# A minibinder for a nematode cathepsin F

The target is a protein from the nematode order Rhabditida, inferred to be the cysteine protease cathepsin F by orthology to a Schistosoma mansoni protein. The sequence may represent just one domain.

Target sequence: MTVQERVFIKNYSMLSTNEDIIADWIAANGPATFGMNVTKAMYSYRSGVFSPSKEDCEKHSLGSHALTFIGYGTENGQPFWLVKNSWGSQWGQNGFFKLQRGQNVCGLANTVVGPIIV

The site spans several strands, the end of a helix and the surrounding loops. Our 68-residue binder meets it with two helices and two strands.

Starting binder: SLEDLENMTEEEFEEMIRELEKMMLKDAKKNARENGSTPSTLKVPRRNKKTGVMESYVINIKVDLDDQ

In silico complex, binder last:
């Protein structure tokens, strides 16, 4: 008598580098992970939409930091990503921050990965 | 993490949403005072665990400063 083993495989898909397409995917599928270069200014983020310059993204590299897109929106005309950081609830806005959306800031759109369920 | 988000209870998710509403309102009030009242939105997609259907929790805020 043979017992059939069930194997659950969680696959991941590399998403588009177009942030509008990424947002549509998240709306249809849920959160996704991404990476970006950490800037010095990010350590002191408190509120608002974090909008680093290209130069800021390049000046202080801790390497690629893995983060999670939770949602997205606009604030005072500024598109943003809602992002969950891993630096504790005392950092940022209860561990979250709003990150400029639409300009691939700090390389945020280059390595977006989302799970697909088999 | 994605795993933490996927494993969140309905109560934990509702609490997160309430905290995000507070965050959005706080920033919207600051923007209204400094830059004029402009709508702010946040969309938080989540799969409904009972039905398997994707839902989005939408927060829309417009601050009216007419309490003068």

Every structure here, and every gain or loss in binding, is a computational prediction that no measurement has confirmed. Each mutant is made from the best design so far, the incumbent, and compared with it. Changes are always in the binder.

## The second helix

We begin with Asn31 to Val, which is predicted to be beneficial. Asparagine hydrogen-bonds to the target's Glu75 and rests against its Asn76, while valine simply leans on both. Nonpolar contact can apparently replace that bond, perhaps because an exposed hydrogen bond competes with water. This mutant becomes the incumbent.

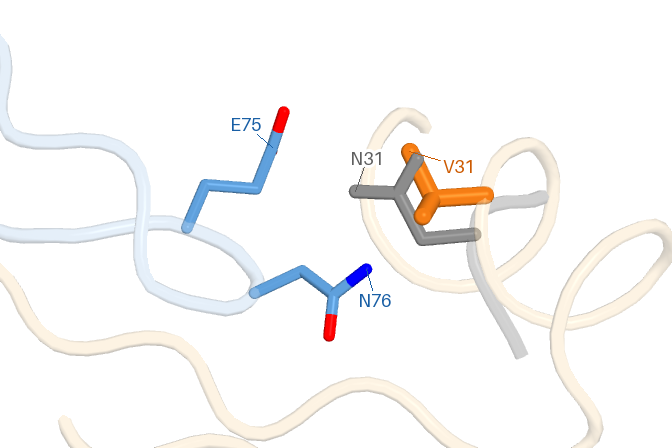
Asn31 to Val beside the target's Glu75 and Asn76, with the old side chain in gray, the new one in orange and target residues in blue. In every panel, a dashed line is a polar contact in that particular model; the text counts only contacts that most of the models share.

With Met24 to Glu, the modelled interaction gets much weaker. Methionine lies against the target's Phe80. Glutamate leaves that ring and forms a salt bridge with the target's Lys98, but also comes close to its Glu75. Repulsion and the cost of partly burying a charge probably outweigh the new bridge, so Met24 stays.

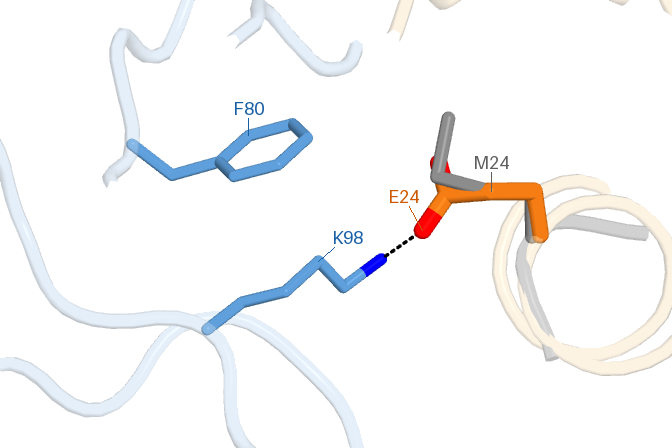
Met24 to Glu, with the target's Phe80 and Lys98.

## The strands

Arg47 to Asp is predicted to be strongly deleterious. Arginine only grazes the target's Ala28 and Asn29, and aspartate finds no lasting partner. The binder's Met23 also loses touch with the target's Lys98. These small differences do not explain so large an effect, although the charge reversal may matter. We keep the arginine.

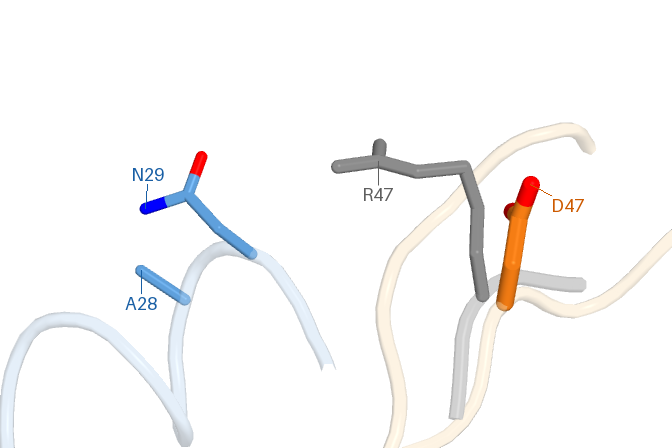
Arg47 to Asp near the target's Ala28 and Asn29.

Pro45 to Glu is predicted to destabilize the complex greatly. Like proline, glutamate sits against the target's Ile26 and Ala27, and it adds a backbone hydrogen bond to the target's Ile70. However, the binder settles into a different position. A rigid, nonpolar ring probably suits this patch better than a flexible, charged chain, and proline remains.

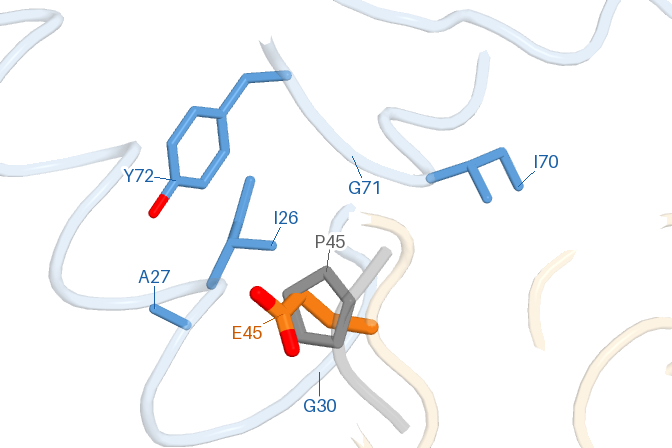
Pro45 to Glu among the target's Ile26, Ala27 and Ile70.

Met54 to Leu is predicted to be neutral. Either side chain covers the target's Ala28 and Asn29, which suggests that similar nonpolar bulk is enough. Elsewhere, the binder's Pro39 replaces its Thr38 against the target's Asn76, and its Met24 leaves the target's Phe80. The incumbent stands.

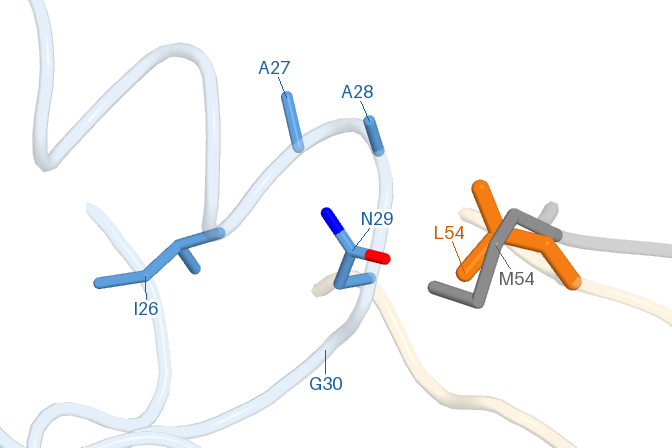
Met54 to Leu beside the target's Ala28 and Asn29.

## The face over the target's sheet

For Leu20 to Phe, the modelled interaction gets stronger. Both residues meet the target's Leu82 and Phe96, but the larger aromatic ring may fill this hydrophobic patch more completely. The binder's Glu19 also gains a hydrogen bond to the target's Asn94, and the side shifts seen with the previous mutant recur. Phe20 joins Val31 in the incumbent.

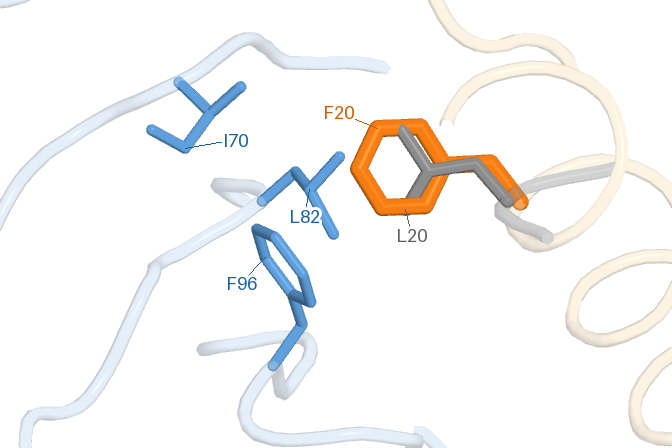
Leu20 to Phe, with the target's Ile70, Leu82 and Phe96.

The next mutant combines Met23 to Gly, Asn35 to Ala, Leu42 to Ile and Arg47 to Lys, and is predicted to be very harmful. Glycine gives up methionine's contact with the target's Lys98 and hardly reaches its Gln93. Isoleucine keeps the target's Phe80 and Leu82 but loses its Tyr72, while positions 35 and 47 lose their faint contacts. Glycine may also loosen the helix. We cannot blame any one change, and none is kept.

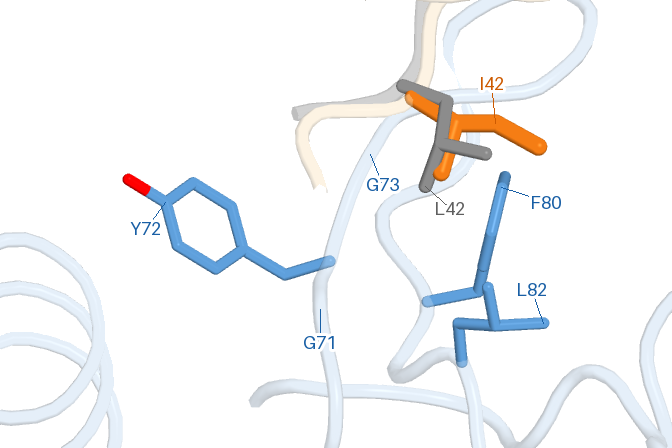
Leu42 to Ile, with the target's Tyr72, Phe80 and Leu82.

Lys26 to Arg is predicted to be harmless, though no improvement. Lysine has no consistent partner, whereas arginine hydrogen-bonds to the target's Gln93. A bond at the wet rim of an interface may be worth little, and the incumbent keeps lysine.

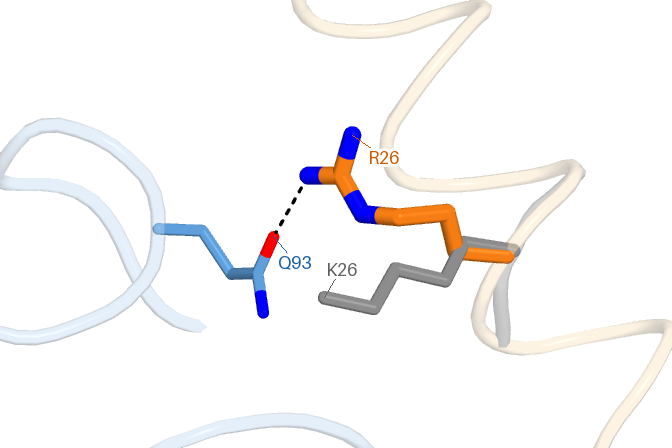
Lys26 to Arg beside the target's Gln93.

## The first helix and accompanying changes

Leu5 to Val is predicted to be deleterious. Leucine touches the target's Pro31 and Ile70, while valine touches its Ile70 and Lys84. Farther off, the binder's Pro39 loses a backbone hydrogen bond to the target's Asn76, and its Glu19 loses the bond to the target's Asn94. The shorter side chain may seat the helix less well, so we set it aside.

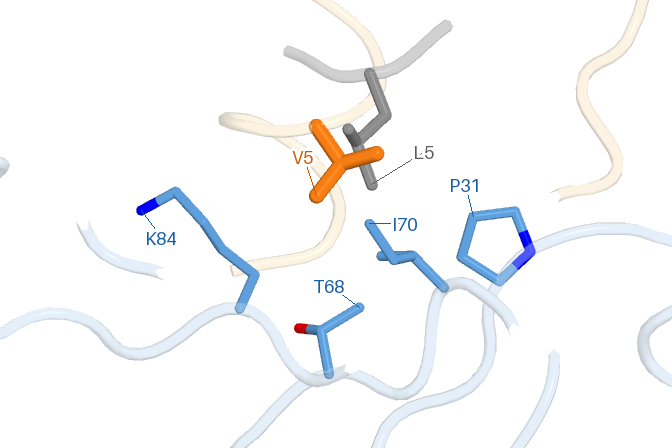
Leu5 to Val among the target's Pro31, Ile70 and Lys84.

Leu5 to Ile is predicted to have a neutral effect. Isoleucine also trades the target's Pro31 for its Lys84, but without the distant losses. That points to side-chain volume, more than the Pro31 contact, as what valine lacks. Leu5 stays.

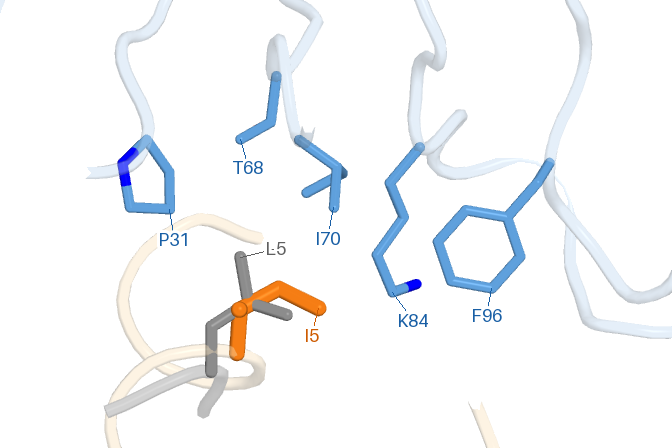
Leu5 to Ile among the target's Pro31, Ile70 and Lys84.

Together, Leu5 to Asp, Phe20 to Ser, Thr41 to Leu and Leu42 to Ile are predicted to destabilize the complex severely. The binder cannot be placed reliably, so we have no new contacts to read. Positions 5 and 20 turn polar where they faced hydrophobic surface, and position 41 loses the hydroxyl available to the target's Thr74. Any of these could contribute, and the mutant is dropped.

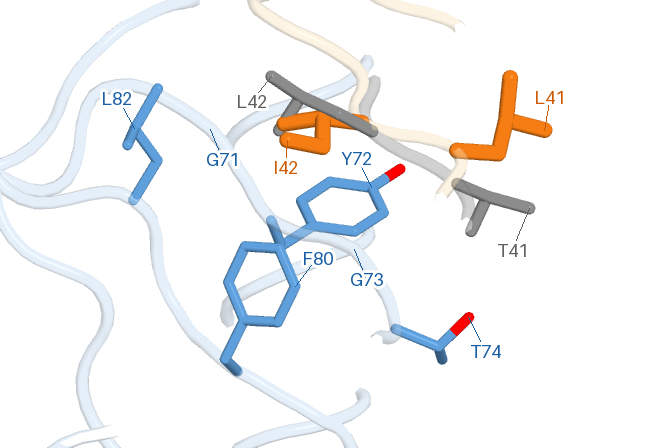
Leu42 to Ile and Thr41 to Leu, with the target's Tyr72, Thr74, Phe80 and Leu82.

With Leu2 to Glu, Glu3 to Arg, Glu19 to Asp and Leu42 to Ile, the modelled interaction gets far weaker. Position 2 abandons the target's Pro31, Ala32, Thr33 and Pro115. Position 3 exchanges a salt bridge with the target's Arg6 for a backbone hydrogen bond to its Lys84. Asp19 preserves the bond to the target's Asn94, but Ile42 again misses its Tyr72. Lost hydrophobic contact is a plausible cause, and the incumbent stands.

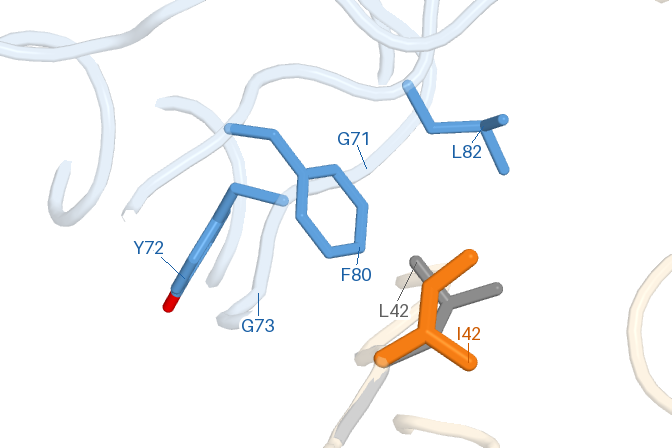
Leu42 to Ile beside the target's Tyr72, Phe80 and Leu82.

Leu2 to Arg, Glu6 to Gln, Phe20 to Met and Arg47 to Ala are jointly predicted to be highly deleterious. Arg2 still reaches the target's Pro31 and Pro115 and hydrogen-bonds to nearby backbone, but loses the target's Ala32 and Thr33. Gln6 only brushes the target's Pro31, Met20 keeps phenylalanine's partners, and Ala47 makes no stable contact. The new polar bonds apparently cannot offset the combined cost, and we keep nothing.

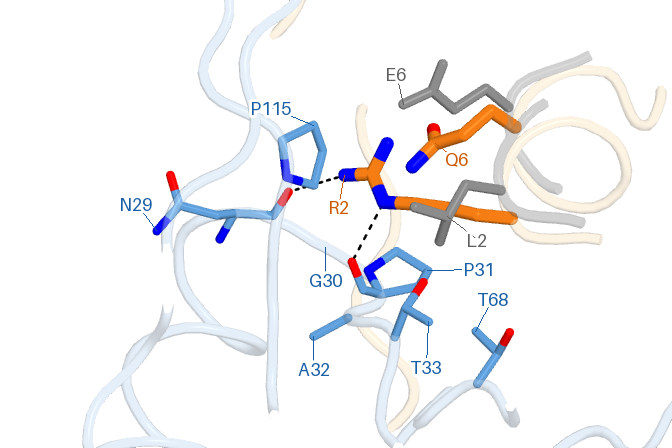
Leu2 to Arg and Glu6 to Gln near the target's Asn29, Pro31, Thr33 and Pro115.

## Around the target's Glu75 and Asn76

The combination of Leu5 to Phe, Asp27 to Arg, Pro39 to Ile and Leu42 to Val is predicted to be very harmful. Asp27 bridges to the target's Lys98 despite lying near its Glu75. Arginine reverses that arrangement and loses a hydrogen bond to the backbone of the target's Gly48. Phe5 keeps leucine's partners, Ile39 retains only its backbone bond to the target's Asn76, and Val42 touches only the target's Phe80. The whole binder also moves, further obscuring the cause. The incumbent is unchanged.

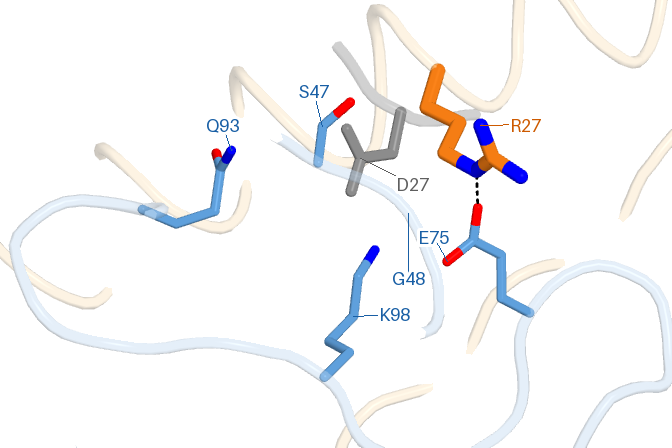
Asp27 to Arg, with the target's Gly48, Glu75 and Lys98.

Glu6 to Leu, Lys26 to Arg, Val31 to Asn and Pro39 to Gln are together predicted to stabilize the complex. Glu6 has no regular partner in the incumbent, whereas leucine nestles against the target's Ile9 and Pro31, and the binder's Leu2 and Glu3 also engage Ile9. Arg26 bonds to the target's Gln93. The restored Asn31 and the new Gln39 hydrogen-bond to the target's Asn76, with position 39 keeping its existing backbone bond. Arg26 is neutral alone and Val31 is favored in an earlier setting, so Leu6 and Gln39 are plausible contributors, but neither is tested separately. All four enter the incumbent.

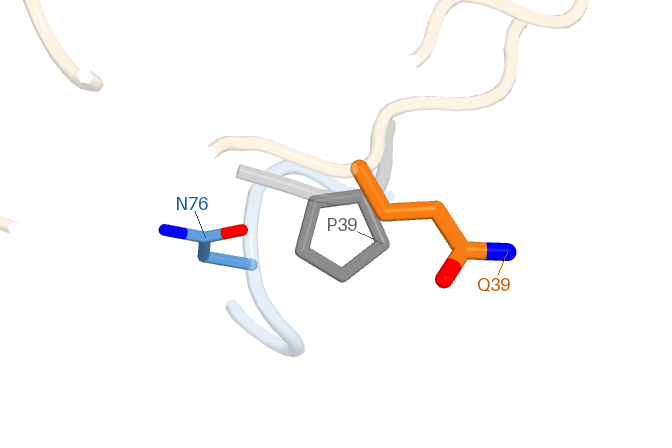
Pro39 to Gln beside the target's Asn76.

With Ala28 to Met, the modelled interaction gets weaker. Both residues only skim the target's Glu75. The binder's Asn31 switches from the target's Asn76 to its Glu75, Met24 leaves the target's Phe80, and Lys30 loses a bond to the target's Ser47. Although the binder's strand gains bonds to the target's Thr74, the extra bulk may unsettle the helix. Alanine stays.

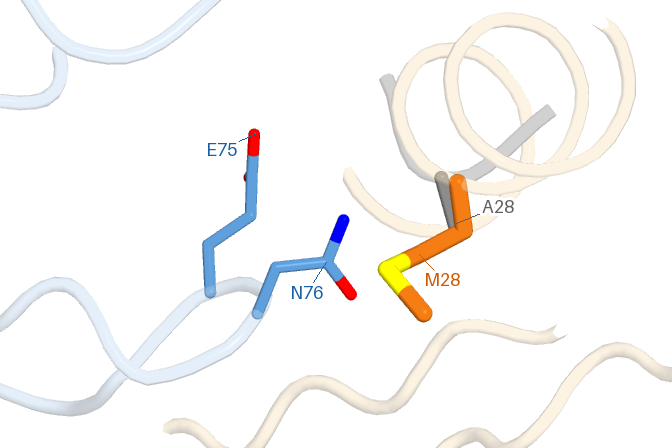
Ala28 to Met near the target's Glu75 and Asn76.

## What the target wants

The best design differs from the start by Glu6 to Leu, Leu20 to Phe, Lys26 to Arg and Pro39 to Gln. Its modelled interaction is much stronger, and its interface is predicted with confidence.

Final binder: SLEDLLNMTEEEFEEMIREFEKMMLRDAKKNARENGSTQSTLKVPRRNKKTGVMESYVINIKVDLDDQ

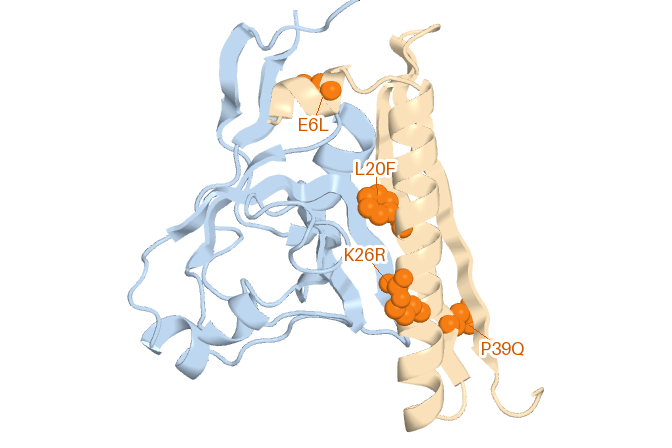
The final complex, with the target in pale blue, the binder in pale orange and side chains that differ from the start as orange spheres.

The predictions favor a binder with hydrophobic contacts in two main areas. Leucines at binder positions 2, 5 and 6 cover the target's Ile9, Pro31, Ile70 and Pro115, with isoleucine tolerated at 5. The binder's Met16, Phe20, Met23, Met24 and Leu42 cover the target's Phe80, Leu82 and Phe96, and the aromatic ring at 20 helps on its own. Leucine at 42 also reaches the target's Tyr72, though its replacements appear only alongside other changes.

The binder's Thr41 and Lys43 pair through the backbone with the target's Thr74 and Tyr72, while its Asp27 bridges to the target's Lys98. The best-ranked design meets the target's Asn76 with Asn31 and Gln39, although valine also suits position 31. Over the target's helix, the predictions favor proline at binder position 45 and accept methionine or leucine at 54.

They disfavor acidic residues at binder positions 24, 45 and 47, shortening position 5 to valine, and enlarging position 28 to methionine. An added hydrogen bond or salt bridge is not, by itself, a sign of stronger predicted binding.